Exploring a nanobody interface on ribosomal protein uL16c

The starting design was a nanobody that sat against the large ribosomal subunit protein uL16c of Barbarea verna, touching it with all three of its binding loops, CDR1, CDR2 and CDR3. Every structure and effect on binding described here was predicted by computer, and none was measured.

The target sequence: MLSPKRTRFRKQHRGRLKGISSRGNRICFGRYALQTLEPAWITSRQIEAGRRAMTRNVRRGGKIWVRIFPDKPVTVRPAETRMGSGKGSPEYWVAVVKPGKILYEMGGVPENIARKAISIAASKMPIKTQFIISE

The starting nanobody: QVQLVESGGGLVQAEGSLRLSCLVSGDYSDNAAMGWYRQAPGKQREFVARIYALGSTDYADSVRGRFTISKDNSKKTLYLQMGSLQPEDTAVYYCRLNYNNDYWGQGTQVTVSS

Computed backbone of the complex, before any changes:
Amino acid sequence: MLSPKRTRFRKQHRGRLKGISSRGNRICFGRYALQTLEPAWITSRQIEAGRRAMTRNVRRGGKIWVRIFPDKPVTVRPAETRMGSGKGSPEYWVAVVKPGKILYEMGGVPENIARKAISIAASKMPIKTQFIISE
Amino acid sequence: QVQLVESGGGLVQAEGSLRLSCLVSGDYSDNAAMGWYRQAPGKQREFVARIYALGSTDYADSVRGRFTISKDNSKKTLYLQMGSLQPEDTAVYYCRLNYNNDYWGQGTQVTVSS
């Protein structure tokens, strides 16, 4: 029978102690999820892009949970040209994540649909992520 | 606000090598994944390679071991070193940047003759 020690990835867990998420690293709502493998600041636009990608690819009856919220403001002064959205000193928001953090969950769809939708959402992220299944 | 300009494409013989470059201009942050995609005539655009903000990489199975993606943040340039090229690698290659928005270049043609 498999035990917690089977997670020899515990060595990797131990080796990532500072950077490994201690909260939100387990699937809570759906059967499928997108989990981070690297630390990052994920912008609100990146989060929304992932959510939209999953929504476009989920069938009727599927549910999506967004497990992160961009609660950290980032003050960015535009370049001296103030091109585009930099006018008026706008800020953008990020979610700070550590390895192991669940970004999204999905349920109510077959695995092949979830895997496709979540892989597209993964392509919107600035860091490496993985598809995981609740068991 | 962000623009991507690919270069380095051209005609090369089978088993040859080519290095593609993608210059990123505008308001750019290293907090982004970048990648290469390609589209052969009559086919859908397909993933080739991706490099993440921290430098980890992913490759399509068809190019793993032959292509190497890299970046130089100081030069704001993404590279694709393509080796052991085959005629099936013939396509328009596109650079992609995922930062606040999803940005694409106009593409560069790679043609591999047998």
């Amino acid at each position: 029978m498999l035990s917690p020690k089977r997670t020899r990835f515990r060595k990797q867990h131990r080796g990532r102690l500072k950077g490994i998420s201690s909260r939100g690293n387990r699937i809570c709502f759906g059967r499928y999820a997108l989990q981070t493998l690297e630390p990052a600041w994920i912008t609100s636009r990146q989060i929304e892009a992932g959510r939209r990608a999953m929504t476009r690819n989920v069938r009727r009856g599927g549910k999506i949970w967004v497990r992160i919220f961009p609660d950290k403001p980032v003050t960015v002064r535009p370049a001296e040209t103030r091109m585009g959205s930099g006018k008026g000193s706008p800020e953008y928001w990020v979610a700070v994540v550590k390895p192991g953090k669940i970004l999204y969950e999905m349920g109510g769809v077959p695995e092949n649909i979830a895997r496709k939708a979540i892989s597209i959402a993964a392509s919107k992220m600035p860091i490496k992520t993985q598809f995981i299944i609740s068991e | 606000q962000v623009q991507l300009v690919e270069s380095g494409g051209g005609l090369v013989q089978a088993e040859g090598s080519l290095r593609l470059s993608c210059l990123v201009s505008g308001d750019y942050s290293d907090n982004a994944a970048m990648g290469w995609y390609r589209q052969a005539p009559g086919k859908q655009r397909e993933f080739v390679a991706r490099i993440y903000a921290l430098g980890s990489t992913d490759y399509a199975d068809s190019v793993r071991g032959r292509f190497t993606i890299s970046k130089d943040n100081s030069k704001k340039t993404l590279y694709l070193q393509m080796g052991s090229l085959q005629p099936e690698d013939t396509a328009v290659y596109y650079c992609r940047l995922n930062y606040n928005n999803d940005y694409w270049g106009q593409g560069t043609q790679v043609t591999v003759s047998s």

Residues are numbered sequentially along each chain, not by an antibody scheme. In CDR2, Tyr52 and Ala53 lay against the target loop running from Pro126 to Lys128, Leu54 and Ser56 met the target's Pro39 and Glu38, and Asp58 formed a salt bridge with its Lys128. CDR3 reached the target's Arg45, Ser123 and Lys124, while Asn31 in CDR1 hydrogen-bonded to the target backbone at Trp41. Each trial made one or two swaps in the working design, meaning the best nanobody so far, and was compared with it.

Trial 1 combined Ser56Asp and Tyr99Gly. Ser56 had hydrogen-bonded to the target's Glu38, and Tyr99 had grazed its Gln46. The calculation strongly disfavored the pair and gave no reliable binding position. Aspartate may have repelled Glu38, or glycine may have loosened CDR3, but the two effects could not be separated.

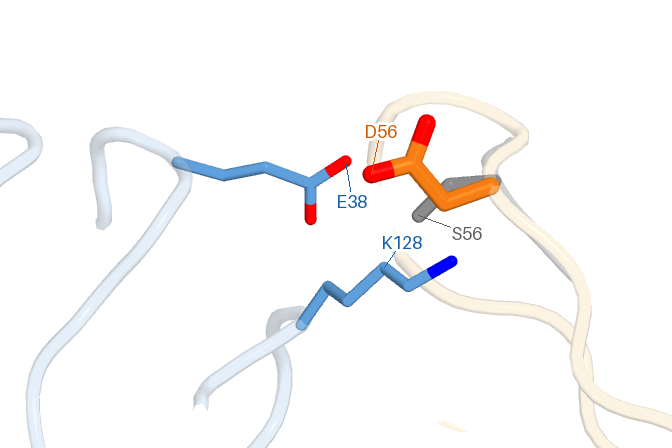
Ser56Asp, overlaid on the earlier pose near Glu38 and Lys128, with the old side chain gray, the new one orange and target residues blue. Throughout, dashed lines are the polar contacts of just the one model drawn; a bond that most other predictions lack is treated as absent in the text.

Trial 2 paired Ala53Ile with Tyr99Phe. Ala53 had rested on the target's Pro126 and shared a backbone hydrogen bond with it, while Tyr99 had only brushed the target. The pair was expected to enhance affinity greatly and became the working design. Ile53 kept both contacts and also reached the target's Ile127, whereas Phe99 made no consistent contact. Extra hydrophobic packing was a plausible reason, although this trial did not isolate it.

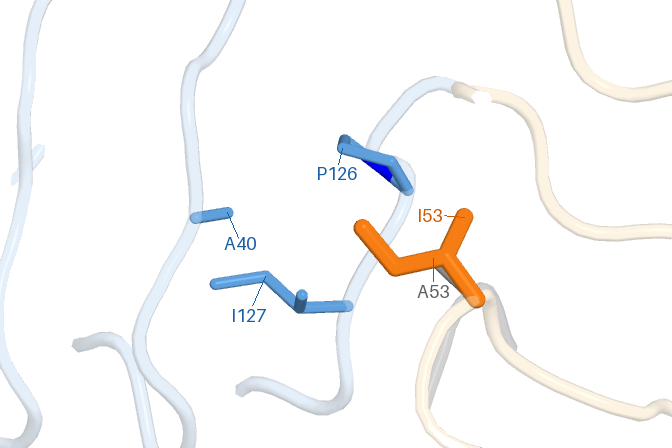
Ala53Ile beside the target's Ala40, Pro126 and Ile127.

Trial 3 brought Asn98Gln and Asn100Asp to CDR3. Asn98 had hydrogen-bonded to the target backbone at Ser123, and Asn100 had leaned on the target's Arg45. The calculation favored the pair, and both were carried forward. The longer Gln98 lay against the target's Lys124 and hydrogen-bonded to its backbone, while Asp100 added a salt bridge to Arg45. Either the longer reach or the complementary charge could have helped.

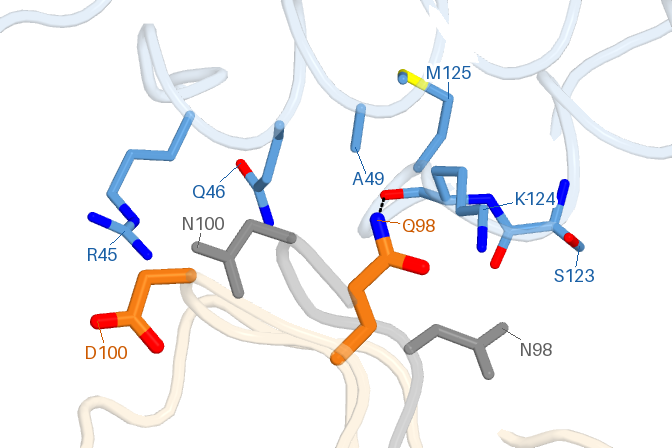
Asn98Gln and Asn100Asp with the target's Arg45, Gln46, Ser123 and Lys124.

Trial 4 introduced Tyr52Arg and Asp100Arg. Tyr52 had stretched across the target's Pro126, Ile127 and Lys128, and Asp100 had paired with its Arg45. This variant was expected to reduce affinity sharply, and it could not be placed with confidence. Both arginines would have brought positive charge toward positive target residues, so repulsion was a likely contributor.

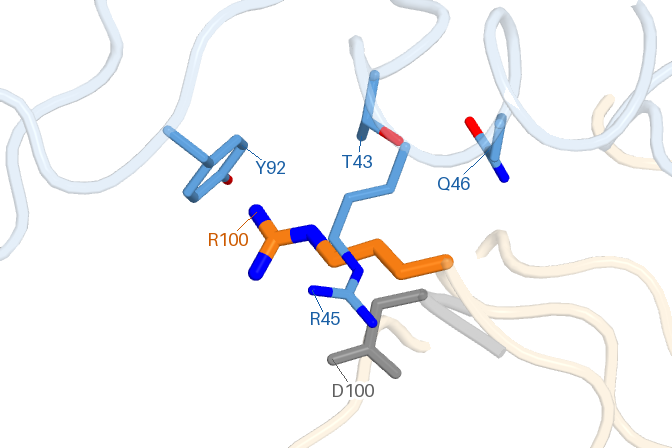
Asp100Arg, overlaid on the earlier pose near the target's Thr43, Arg45 and Gln46.

Trial 5 tested Tyr52Lys alone, replacing the ring that covered the target's Pro126 loop. It was heavily disfavored by the calculation, and no dependable pose emerged. A flexible lysine probably could not match the ring's broad packing surface, and its charge may have been unwelcome beside the target's Lys128.

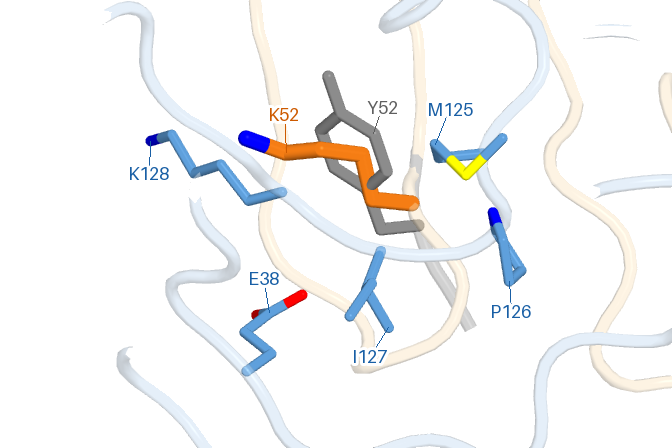
Tyr52Lys, overlaid on the earlier pose near the target's Pro126, Ile127 and Lys128.

Trial 6 joined Tyr52Arg to Ile53Thr, changing two neighbors that both touched the target's Pro126 and Ile127. The expected reduction in affinity was large, and the model could not settle on a binding position. Together, the swaps presumably made this patch too polar for the nonpolar side chains it faced.

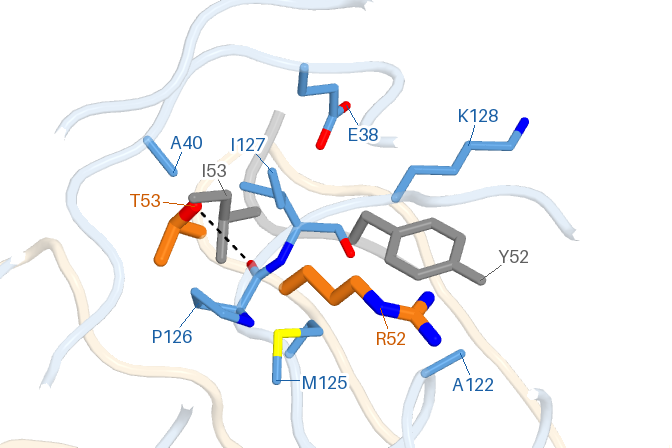
Tyr52Arg and Ile53Thr with the target's Pro126, Ile127 and Lys128.

Trial 7 made the swaps Ile53Ala and Ser56Arg. Ile53 had contacted the target's Pro126 and Ile127, and Ser56 had hydrogen-bonded to its Glu38. The calculation disfavored the combination by a wide margin. Arg56 formed a salt bridge with Glu38 and touched the target's Lys128, but Ala53 fell short of Ile127. The pose also shifted, bringing Phe99 onto the target's Arg45 and taking the nanobody's Ala33 off Pro126. The new salt bridge apparently did not make up for the disturbed fit.

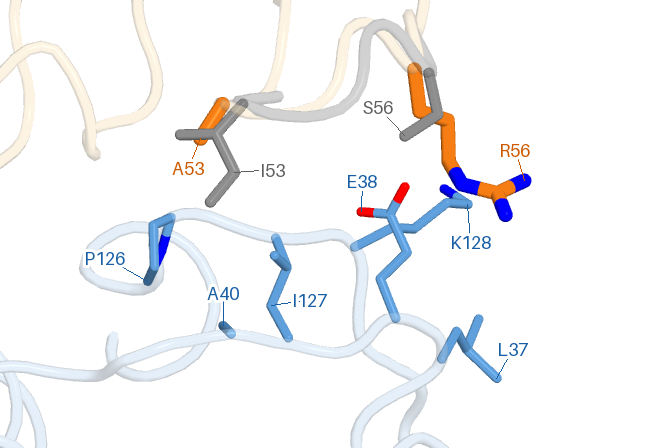
Ile53Ala and Ser56Arg with the target's Glu38, Pro126, Ile127 and Lys128.

Trial 8 used Tyr52Ser to put a small, neutral side chain where the ring had met the target's Pro126 loop. This was expected to reduce affinity greatly, and it left the pose uncertain. Since serine carries no charge, repulsion could not explain every result at this position. Loss of the aromatic surface was the simplest shared explanation.

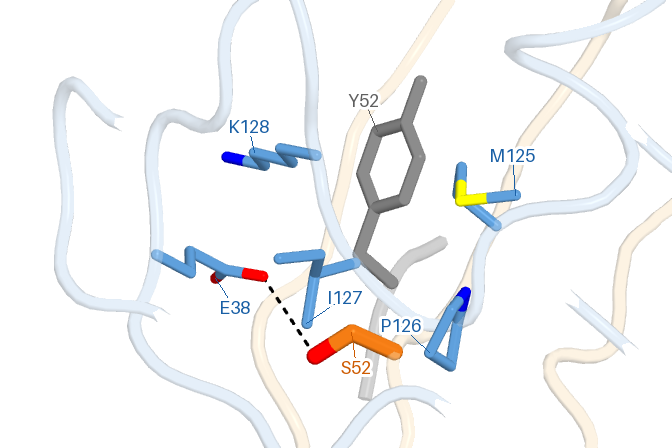
Tyr52Ser beside the target's Pro126, Ile127 and Lys128.

Trial 9 was the single swap Asp100Tyr, at the residue that formed a salt bridge with the target's Arg45. The calculation strongly disfavored it. Tyrosine still lay against Arg45, but the salt bridge was gone, suggesting that negative charge mattered more here than contact alone.

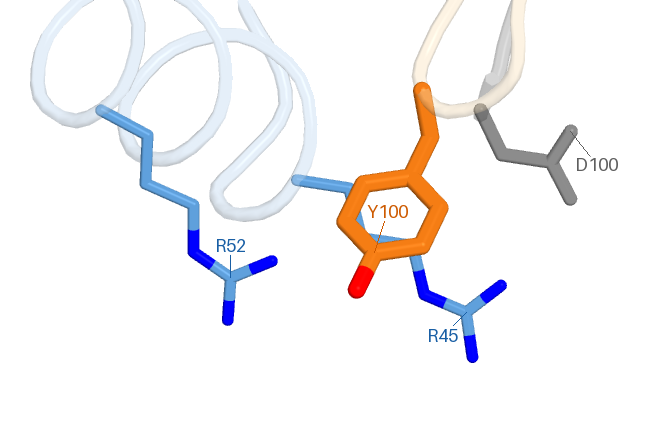
Asp100Tyr with the target's Arg45 and Arg52.

Trial 10 combined Leu54Asn and Phe99Thr. Leu54 had rested against the target's Glu38 and Pro39, while Phe99 had skimmed its Thr43 and Gln46. Affinity was expected to fall steeply, and there was no trustworthy pose to inspect. Each swap traded a hydrophobic side chain for a smaller polar one, so either might have weakened the packing.

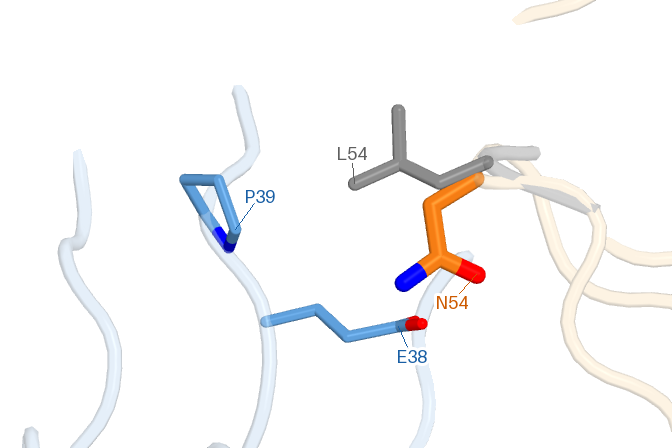
Leu54Asn, overlaid on the earlier pose near the target's Glu38 and Pro39.

Trial 11 paired Ile53Ala with Leu54Gly. Between them, the old side chains had covered the target's Pro126, Ile127, Glu38 and Pro39. The variant was heavily disfavored by the calculation. Ala53 kept its contacts with Pro126 but lost Ile127, and Gly54 had no lasting contact at all. The backbone hydrogen bond seemed to be no substitute for side chains that filled the space.

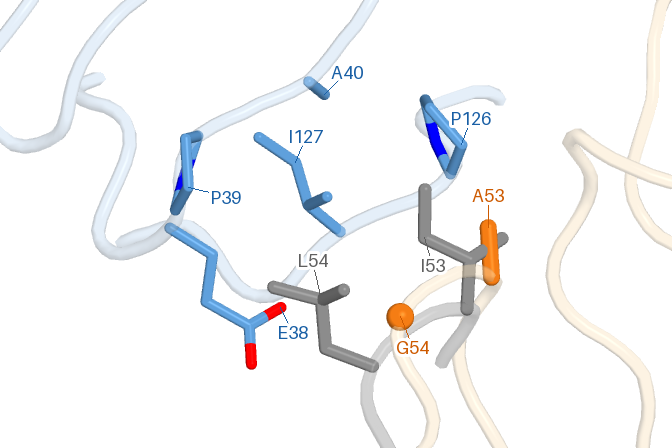
Ile53Ala and Leu54Gly with the target's Glu38, Pro39, Pro126 and Ile127.

Trial 12 tried Ile53Leu and Thr57Ser. Ile53 had sat on the target's Pro126 and Ile127, and Thr57 had just reached its Lys128. The pair was expected to reduce affinity sharply. Yet both new residues kept the same partners, and Ser56 even gained a contact with Lys128. The contacts did not explain the result, though the loss of branching next to the backbone at both positions may have mattered.

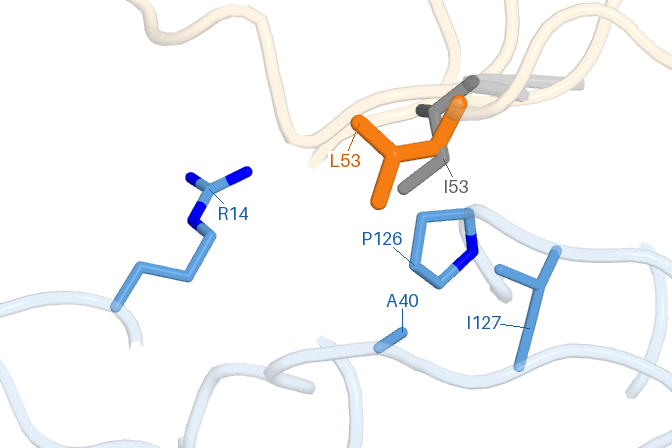
Ile53Leu with the target's Arg14, Ala40, Pro126 and Ile127.

Trial 13 changed the same two residues along the target's Pro126 loop, using Ile53Val and Thr57Gln. The calculation disfavored the pair. Gln57 only grazed the target's Lys128, as threonine had, while Val53 held Pro126 but missed Ile127. Valine branches like isoleucine but has one carbon fewer, which may have left it too short.

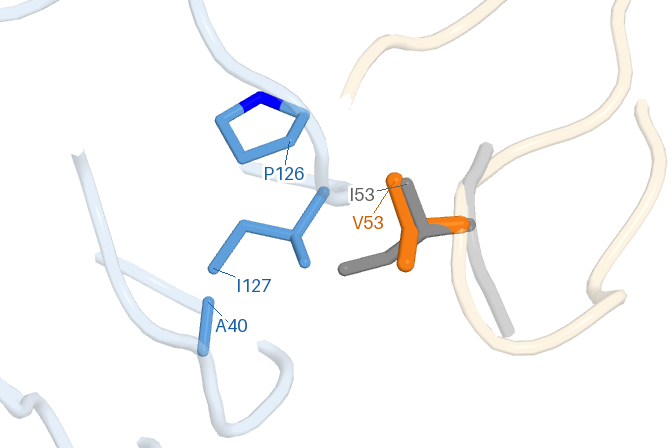
Ile53Val beside the target's Ala40, Pro126 and Ile127.

Trial 14 tested Arg96Ile. Arg96 had hydrogen-bonded to the target backbone at Ser123 while sitting close to the target's positively charged Lys124. The swap was expected to enhance affinity and joined the working design. Ile96 itself made no regular contact with the target. Elsewhere, Phe99 settled against the target's Thr43, and the nanobody's Ala33 left Pro126. Relief from charge repulsion probably outweighed the lost hydrogen bond.

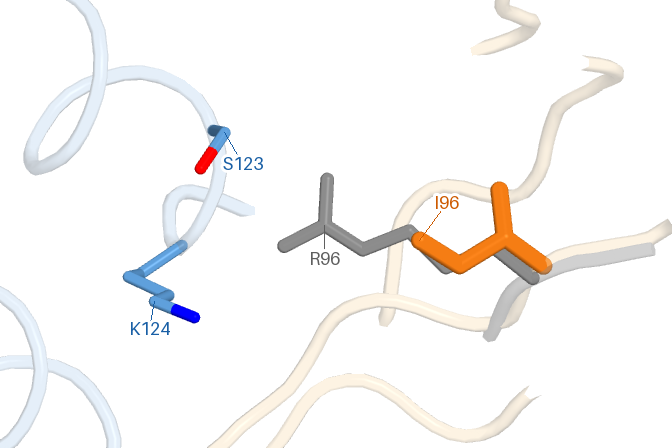
Arg96Ile with the target's Ser123 and Lys124.

Trial 15 combined Ile53Ala and Asn101Ser. Ile53 had still been touching the target's Pro126 and Ile127, whereas Asn101 had no consistent partner. The calculation disfavored this variant. Ser101 brushed the target's Lys124, and Ala53 lost Ile127. Asn31, Leu54 and Phe99 also lost their respective contacts with the target's Gln46, Glu38 and Thr43, which suggested a wider loosening of the interface.

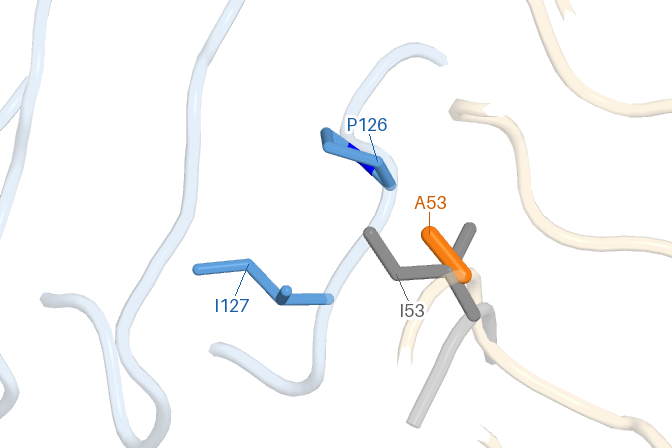
Ile53Ala with the target's Pro126 and Ile127.

Trial 16 made Ile53Ala by itself, isolating the side chain that reached the target's Ile127. A large reduction in affinity was expected. The Ile127 contact disappeared, as did the same contacts of Asn31, Leu54 and Phe99, so isoleucine appeared to help seat all three loops. The milder result in trial 15 hinted that Ser101 had cushioned the loss, though that swap was never tested alone.

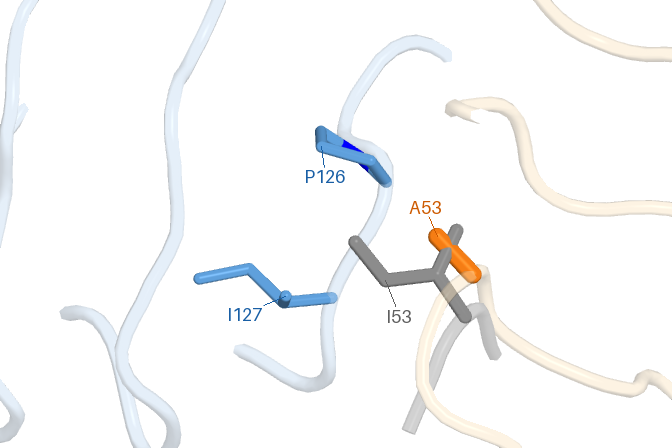
The single swap Ile53Ala beside the target's Pro126 and Ile127.

Trial 17 paired Phe99Leu with Asp102Glu. By then Phe99 lay across the target's Thr43, Arg45 and Gln46, and Asp102 formed a salt bridge with its Lys124. The pair was disfavored by the calculation. Glu102 preserved the bridge and Gln98 gained contact with Lys124, but Leu99 only skimmed Gln46, and Asn31 lost a hydrogen bond to that residue. Losing the ring's packing was a plausible cause, although the longer glutamate could also have contributed.

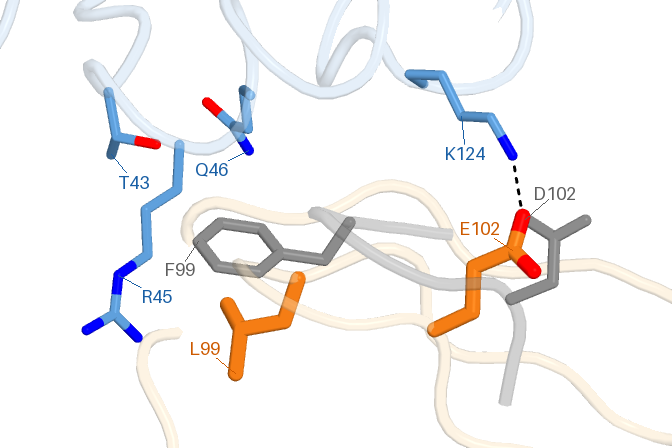
Phe99Leu and Asp102Glu with the target's Thr43, Arg45, Gln46 and Lys124.

The best design overall was the one from trial 14, carrying Ala53Ile, Arg96Ile, Asn98Gln, Tyr99Phe and Asn100Asp. The calculation strongly favored it over the starting nanobody and predicted its interface with confidence.

The final sequence: QVQLVESGGGLVQAEGSLRLSCLVSGDYSDNAAMGWYRQAPGKQREFVARIYILGSTDYADSVRGRFTISKDNSKKTLYLQMGSLQPEDTAVYYCILQFDNDYWGQGTQVTVSS

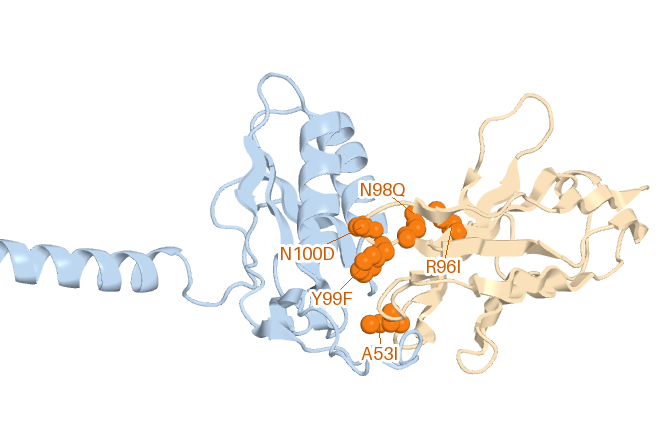
The whole final complex, with the target pale blue, the nanobody pale orange and the side chains that differ from the start as orange spheres.

Against this target, the predictions favored a closely fitted hydrophobic patch in CDR2. That meant the tyrosine ring at position 52 across the target's Pro126 to Lys128, and isoleucine at 53 reaching its Ile127. Leucine at 54, against the target's Glu38 and Pro39, also seemed useful, as did phenylalanine at 99 in CDR3, over its Thr43, Arg45 and Gln46, though both were changed only in paired swaps.

Around that patch, the predictions favored acidic side chains facing the target's basic ones. The clearest case was Asp100 opposite Arg45, and the best design also retained Asp58 opposite Lys128 and Asp102 opposite Lys124, along with the hydrogen bonds of Asn31 and Ser56. At position 96, uncharged isoleucine was preferred to arginine. The predictions argued against shrinking the hydrophobic CDR2 side chains or making them polar, giving up the negative charge at 100, and placing positive charge beside the target's Arg45, Lys124 or Lys128.